# Fitting a nanobody to a DUF2690 domain

A leucine on one strand of the target, a Streptomyces DUF2690 domain-containing protein, is the landmark of this site: the starting nanobody touches both its side chain and its backbone. Every structure and binding effect here comes from computation, so treat each as a plausible estimate that nobody has measured.

Target: MVGLSSAALLLGTIAFTAPAAEASATGTCYGSSCTGVEPNGTTCASDAITAKQVTSGGRTIQLRYSPSCRAAWGKITGASVGDWISVSNSSGAYEERRVNSGSDQHTVMVNDAGITSSACGFRNETTLLACTGSY

Starting nanobody: QVQLVETGGGLVQPGGSLRLSCTASGFISDDDYMTWYRQAPGKQRELVAVIPSGDISFNYTDSVRGRFTISRDNTKNMVYLQMNSLKPEDTAVYYCNVNNLESWGQGTQVTVSS

Predicted complex (target, then binder):
């Protein structure tokens, strides 16, 4: 049914309605199971948004977030080799990655389900450029 | 423009504790991050701790990891640095900052000696 499922499923297409979107949200990981996972090549990257952003020293530092995975990661663009990008969350997780070539880089994911996260950028590992707000 | 005033420094014996405070004039939002730096005589200013939000913080240098805790209270426009298990090498002028502004407060002196 839909019209046909009205009966025993007086709740109709419950088994098939309720948020078919939630069913698709069962991608490769969710929340804490995303910690340490590379976002590219997962469903997390497919629906990612830039939740927070800041620019400093010609670099753009982004907090990337996947609604379906409820996970976040840091991304830096306009960077130079030797720059760093980090992501941290309110549970104490921390991931970082160095720009080894090119002008951009991103971290692996951290959990952002029911908690908050933020990204920071660094020049030469020792010099803080900026941090985004939290999401 | 945000103005920053650091207080709470002093002379303390090794192993002791101090709590530094930073009063910020002007509005501080959840999108602002706050930092503590320190500068010992003859040394470059170094980053000690960062707090991107009230729930997220981390120590930047290994030498203070587990001993210093940064926190903030946006309702009072305050940033704090709780310093425990102080060592002589923690002797420095401590500065806070918001969003890594180029202007700095006068700092507060911390001296750890027996």
């Amino acid at each position: 049914m839909v019209g046909l499922s009205s009966a025993a499923l007086l709740l109709g297409t419950i088994a098939f309605t309720a948020p078919a979107a939630e069913a698709s949200a069962t991608g490769t990981c969710y929340g804490s199971s995303c910690t340490g996972v590379e976002p590219n090549g997962t469903t997390c990257a497919s629906d990612a948004i830039t939740a927070k952003q800041v620019t400093s020293g010609g670099r753009t530092i982004q907090l990337r977030y996947s609604p379906s995975c409820r996970a976040a990661w840091g991304k830096i663009t306009g960077a130079s080799v030797g720059d760093w990008i980090s992501v941290s969350n309110s549970s104490g997780a921390y991931e970082e990655r160095r720009v080894n070539s090119g002008s951009d880089q991103h971290t692996v994911m951290v959990n952002d389900a029911g908690i908050t996260s933020s990204a920071c950028g660094f020049r030469n590992e020792t010099t803080l450029l900026a941090c985004t707000g939290s999401y | 423009q945000v103005q920053l005033v650091e207080t709470g420094g002093g002379l303390v014996q090794p192993g002791g504790s101090l709590r530094l405070s930073c009063t910020a004039s002007g509005f501080i939002s959840d999108d602002d991050y706050m930092t503590w730096y320190r500068q010992a005589p003859g040394k470059q200013r170094e980053l000690v701790a960062v707090i991107p939000s009230g729930d997220i913080s981390f120590n930047y240098t290994d030498s203070v990891r587990g001993r210093f805790t940064i926190s903030r209270d946006n309702t009072k426009n305050m940033v704090y640095l709780q310093m425990n298990s102080l060592k002589p090498e923690d002797t420095a002028v401590y500065y806070c900052n918001v969003n890594n502004l180029e202007s700095w407060g006068q700092g507060t002196q911390v001296t750890v000696s027996s």

Numbering is sequential along each chain, without any antibody scheme. That leucine is target L128. Edits are always in the binder, and each mutant is compared with the parent sequence, meaning the best design so far.

## 1. Y33Q, T35A, D55T and N100R

In CDR1, Y33 lies against target L128, A130 and C131, while T35 grazes L128. CDR2's D55 brushes target S90 and T116, and CDR3's N100 hydrogen-bonds to the L128 backbone.

Computed binding goes down, and the mutant cannot be placed reliably. Losing both a ring and a backbone bond may be responsible, but the four edits cannot be separated.

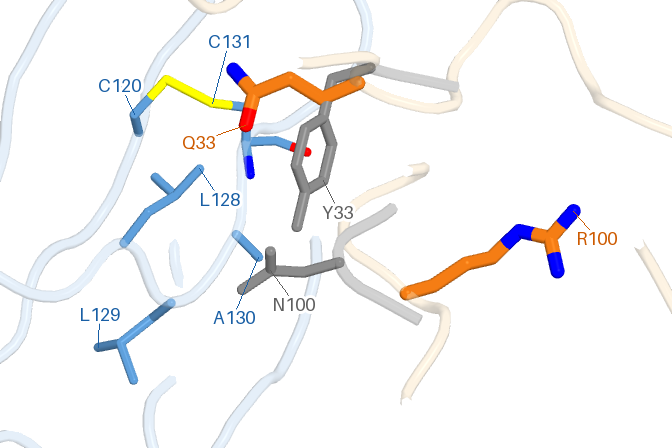
Y33Q and N100R, overlaid on the parent's pose near target L128, A130 and C131, with old side chains gray, new ones orange and target residues blue. In every panel, a dashed line is a polar contact in that particular model; the description keeps to bonds found in a majority of the models.

## 2. S53D and S57P

Both positions are in CDR2. S53 lightly touches target S134, and S57 has no lasting contact.

Predicted binding is weaker, with an uncertain pose. Either a new charge or a stiffer backbone could be the cause.

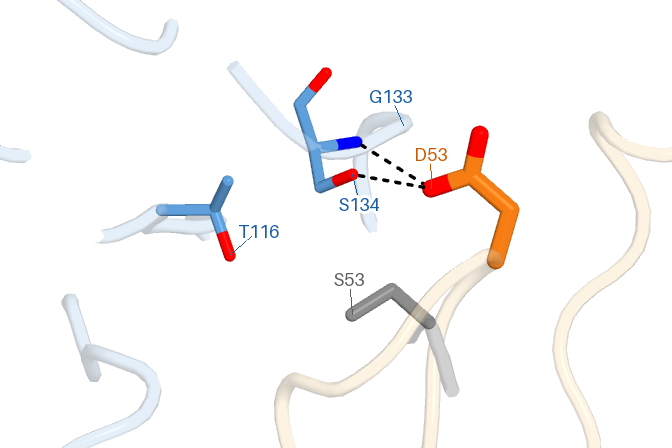
S53D beside target T116, G133 and S134.

## 3. S53D, G54K, N100V and E102D

S53 skims target S134 and N100 bonds to the L128 backbone. G54 in CDR2 and E102 in CDR3 make no steady contact.

The set is predicted to be damaging, and no dependable pose emerges. Valine's side chain cannot hydrogen-bond, which is one possible cause among several.

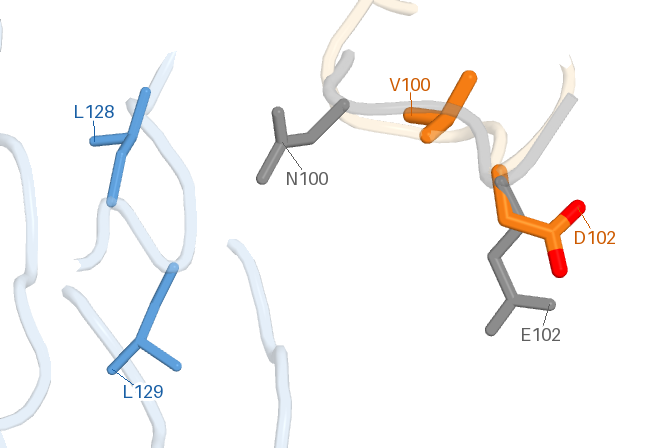
N100V and E102D overlaid on the parent's pose, with target L128 and L129.

## 4. T35V

T35 sits at the fringe of target L128. Valine keeps its branched shape but swaps the hydroxyl for a methyl.

Computed binding goes up, and this becomes the parent sequence. V35 still only grazes L128, while binder S53 now rests against target S134. A nonpolar group may suit the leucine, but the contacts offer little explanation.

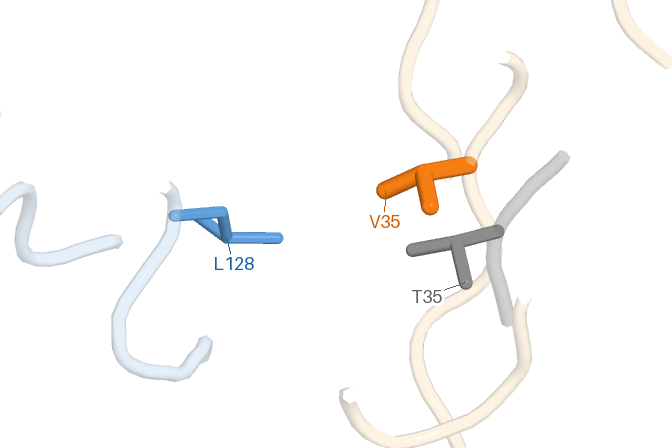
T35V next to target L128.

## 5. D30E and Y33F

D30, in CDR1, has no steady partner. Y33 covers target L128, A130 and C131, and in this parent also hydrogen-bonds to the L129 backbone.

The pair is computed to be favorable, and both edits carry forward. F33 keeps the packing without the bond, and E30 makes no steady contact. The ring seems to matter more than its hydroxyl on this nonpolar patch, though neither edit is tested alone.

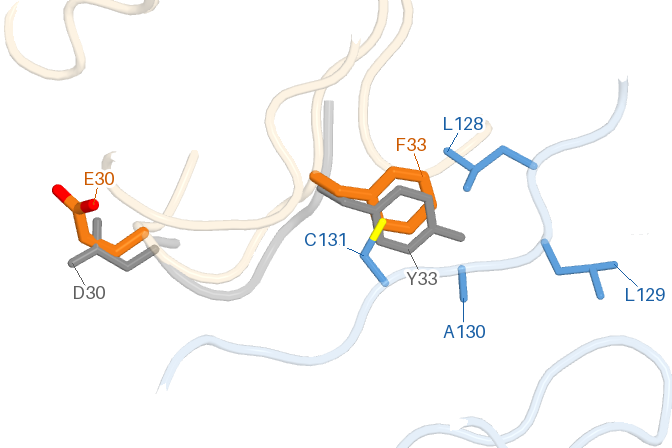
Y33F and D30E, with target L128, L129, A130 and C131.

## 6. P52F

P52, in CDR2, nestles against target C120 and C131.

Predicted binding is much weaker, and the nanobody has no clear placement. Phenylalanine is probably too large here, and it also gives up proline's restraint on the loop.

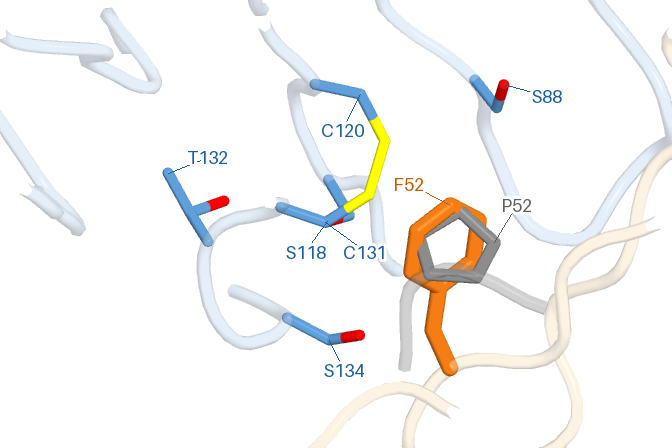
P52F among target S118, C120, C131 and their neighbors.

## 7. F33M and P52H

F33 contacts target L128, A130 and C131, adjoining P52 on C120 and C131.

Computed binding drops sharply, leaving the pose unresolved. Another large ring at position 52 may crowd the cysteines, so the effect of a flexible methionine at 33 remains unknown.

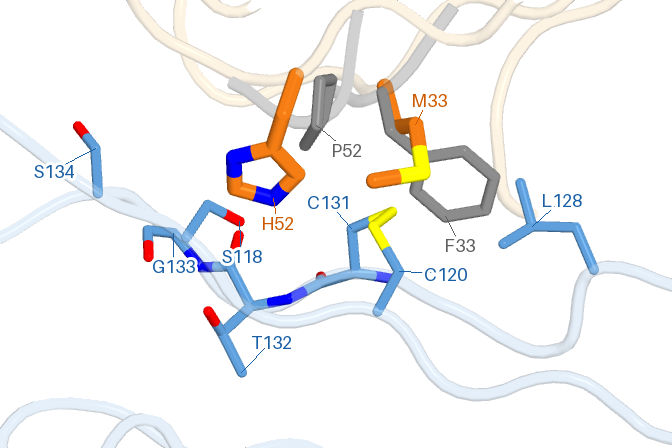
P52H and F33M overlaid on the parent's pose near target C120, L128 and C131.

## 8. V35F, S53T, D55P and N100H

V35 brushes target L128, and D55 brushes S90. S53 now lies against target G133 and S134, bonding to the latter's backbone and side chain. N100 bonds to the backbone of L128 and L129.

These edits are predicted to be highly damaging, and no trustworthy pose results. Disturbing two hydrogen-bonding positions while adding bulk near the leucine may be too much.

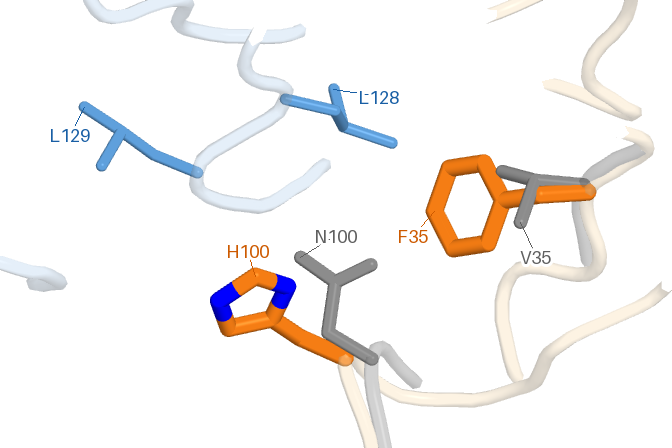
N100H and V35F overlaid on the parent's pose beside target L128 and L129.

## 9. V35T, G54A, F58L and E102D

V35, which grazes target L128, reverts to threonine. CDR2's F58 lies against target Y94, C120 and F122, while G54 and E102 have no stable partners.

Predicted binding is stronger, and all four edits enter the parent sequence. L58 contacts target S88, T35 still grazes L128, and A54 and D102 remain without partners. Elsewhere, binder D31 gains a salt bridge to target K52 and framework L47 meets L128. Binder P52 loses target C120, and S53 loses G133 and its backbone bond to S134.

The smaller leucine may let the nanobody settle differently, but no single edit can take the credit.

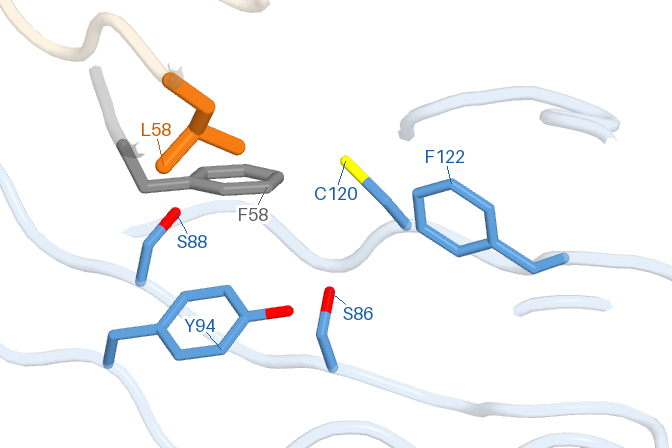
F58L, with target S88, Y94, C120 and F122.

## 10. I56S

I56, in CDR2, rests on target N89, S90 and S117.

Computed binding falls steeply, and the pose becomes uncertain. Although these target residues are polar, they seem to need a sizeable side chain covering them, which serine cannot supply.

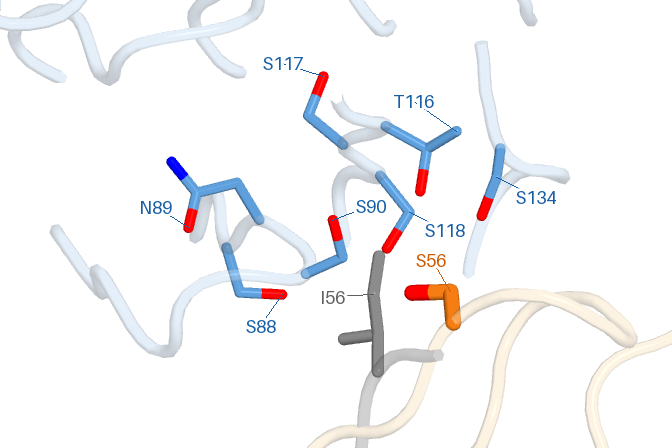
I56S near target N89, S90 and S117.

## 11. S57P

S57 has no steady contact with the target. This time proline comes alone.

The edit is predicted to be advantageous and is kept. P57 makes no steady contact either, but binder D55 now packs against target S90 and hydrogen-bonds to T116. Proline may hold CDR2 in a useful shape. This casts suspicion on S53D in mutant 2, although the parent differs.

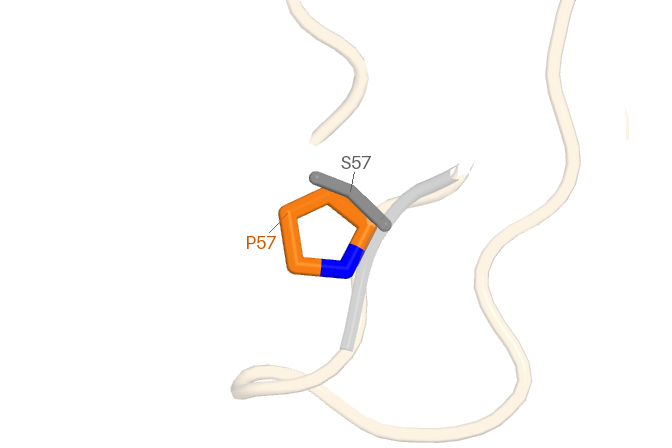
S57P, with no target residue close enough to be drawn.

## 12. E30N, T35M, P52M and D55L

E30 skims target G133 and S134, and T35 skims L128. P52 sits against target S118 and C131, while D55 touches S90 and bonds to T116.

The combination is computed to be strongly unfavorable, with no reliable placement. Leucine cannot make aspartate's hydrogen bond, and position 52 again grows larger. Either could contribute.

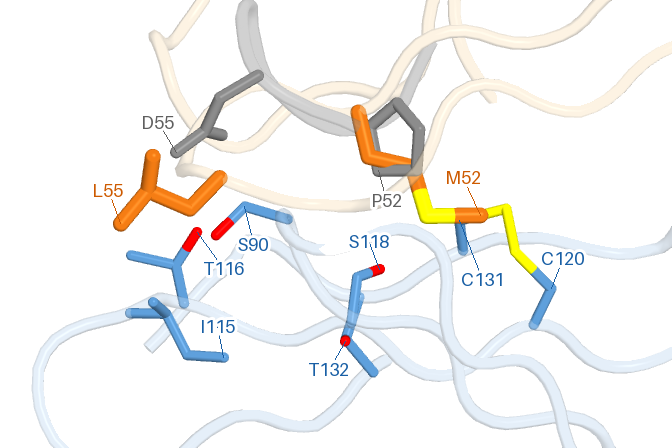
P52M and D55L overlaid on the parent's pose near target S90, T116, S118 and C131.

## 13. N100D

N100 hydrogen-bonds to the backbone of target L128. Aspartate has nearly the same shape but is charged.

Predicted binding is far weaker. D100 loses the bond and makes only glancing contact with L128. Asparagine probably donates to a backbone carbonyl, something charged aspartate cannot do.

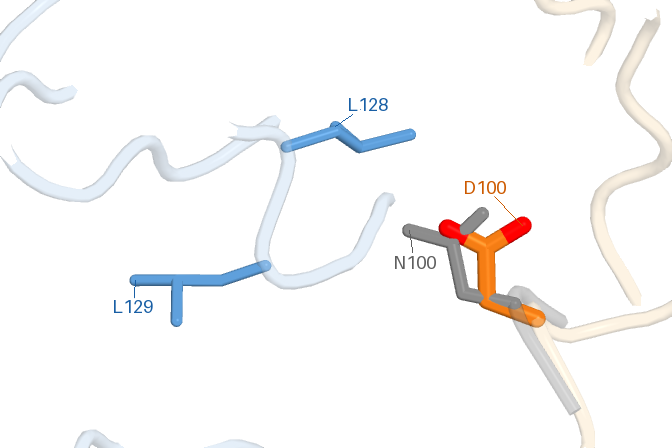
N100D beside target L128 and L129.

## 14. E30Q and V50Y

E30 lightly touches target G133 and S134, and CDR2's V50 lies against L128.

Computed binding goes down substantially. Q30 has no steady contact, while Y50 reaches target F122, L128 and C131. Binder D31 and D55 gain bonds to target S134, and P52 trades S118 for C120. However, binder D55 leaves target S90 and framework Y60 leaves F122. The tyrosine may displace its neighbors, so that new contacts come with a poorer fit, though E30Q could contribute.

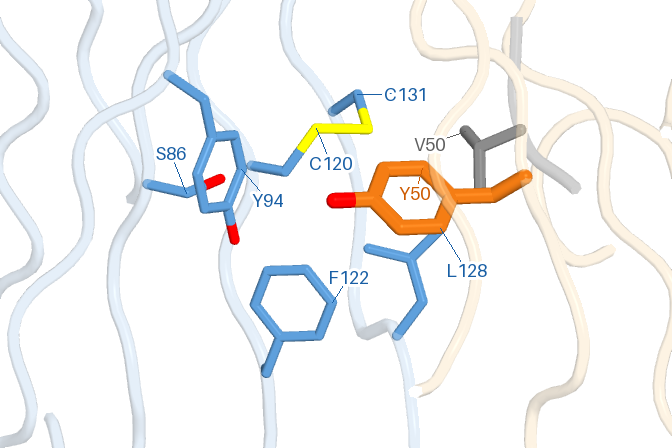
V50Y among target F122, L128, C131 and nearby residues.

## 15. S53D, D55G, L58F and N100E

S53 brushes target S134, D55 engages S90 and T116, L58 touches S88, and N100 bonds to the L128 backbone.

Predicted binding is much weaker, and the pose is undetermined. Glycine cannot keep the side-chain bond to T116, and glutamate, like aspartate, lacks asparagine's donor. Individual effects remain unclear.

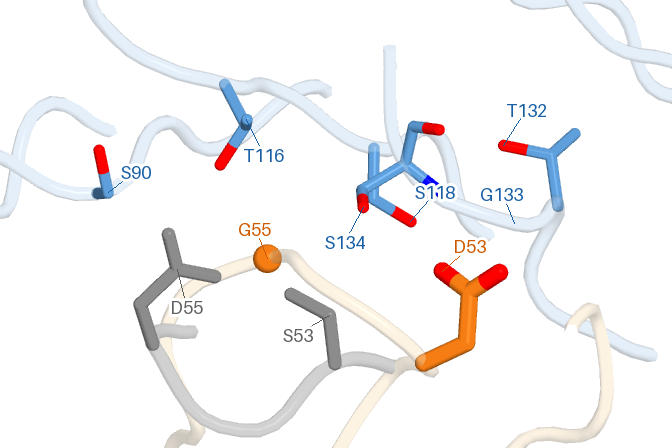
D55G and S53D overlaid on the parent's pose near target S90, T116 and S134.

## 16. N100Y

Tyrosine replaces the asparagine that bonds to the backbone of target L128.

This is predicted to be severely damaging, with no credible pose. Tyrosine can donate a hydrogen bond, but its hydroxyl probably sits too far out on too bulky a group.

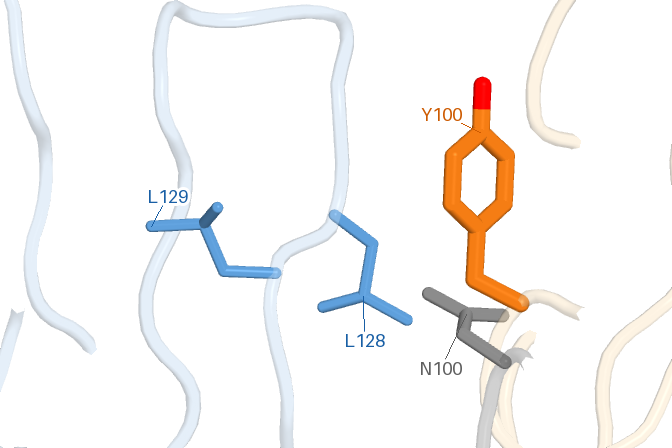
N100Y next to target L128 and L129.

## What this target wants

Mutant 11 is the best design overall. It carries D30E, Y33F, G54A, S57P, F58L and E102D, and its predicted binding is far stronger than at the start, with a confidently modelled interface.

Final nanobody: QVQLVETGGGLVQPGGSLRLSCTASGFISEDDFMTWYRQAPGKQRELVAVIPSADIPLNYTDSVRGRFTISRDNTKNMVYLQMNSLKPEDTAVYYCNVNNLDSWGQGTQVTVSS

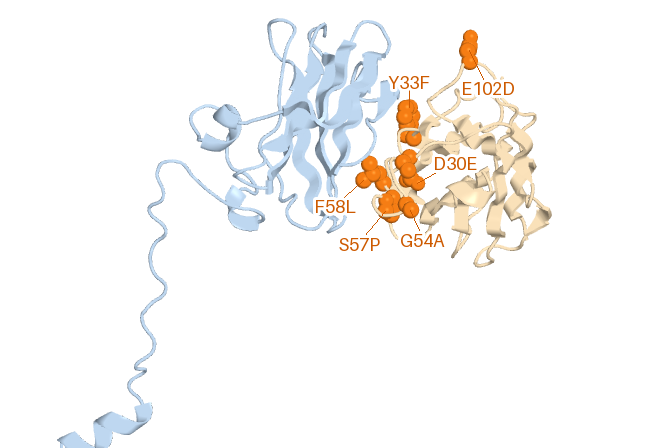
The final complex, with the target pale blue, the binder pale orange and side chains that differ from the start as orange spheres.

The predictions favor nonpolar cover for target L128, supplied by binder F33, L47 and V50, with F33 extending over A130 and C131. They also favor a short, neutral donor for the L128 backbone: every mutant replacing binder N100 has weaker computed binding.

In CDR2, the favored pattern is compact P52 against target S118 and C131, bulkier I56 over N89, S90 and S117, and P57 apparently shaping the loop. Around these, binder D55 bonds to target T116, L58 meets S88, Y60 lies on Y94 and F122, and D31 pairs with K52, though none of these four is tested alone.

The predictions argue against enlarging binder position 52, shrinking 56 or replacing asparagine at 100. Less certainly, since these edits only come with others, they also discourage a large ring at 50 and aspartate at 53.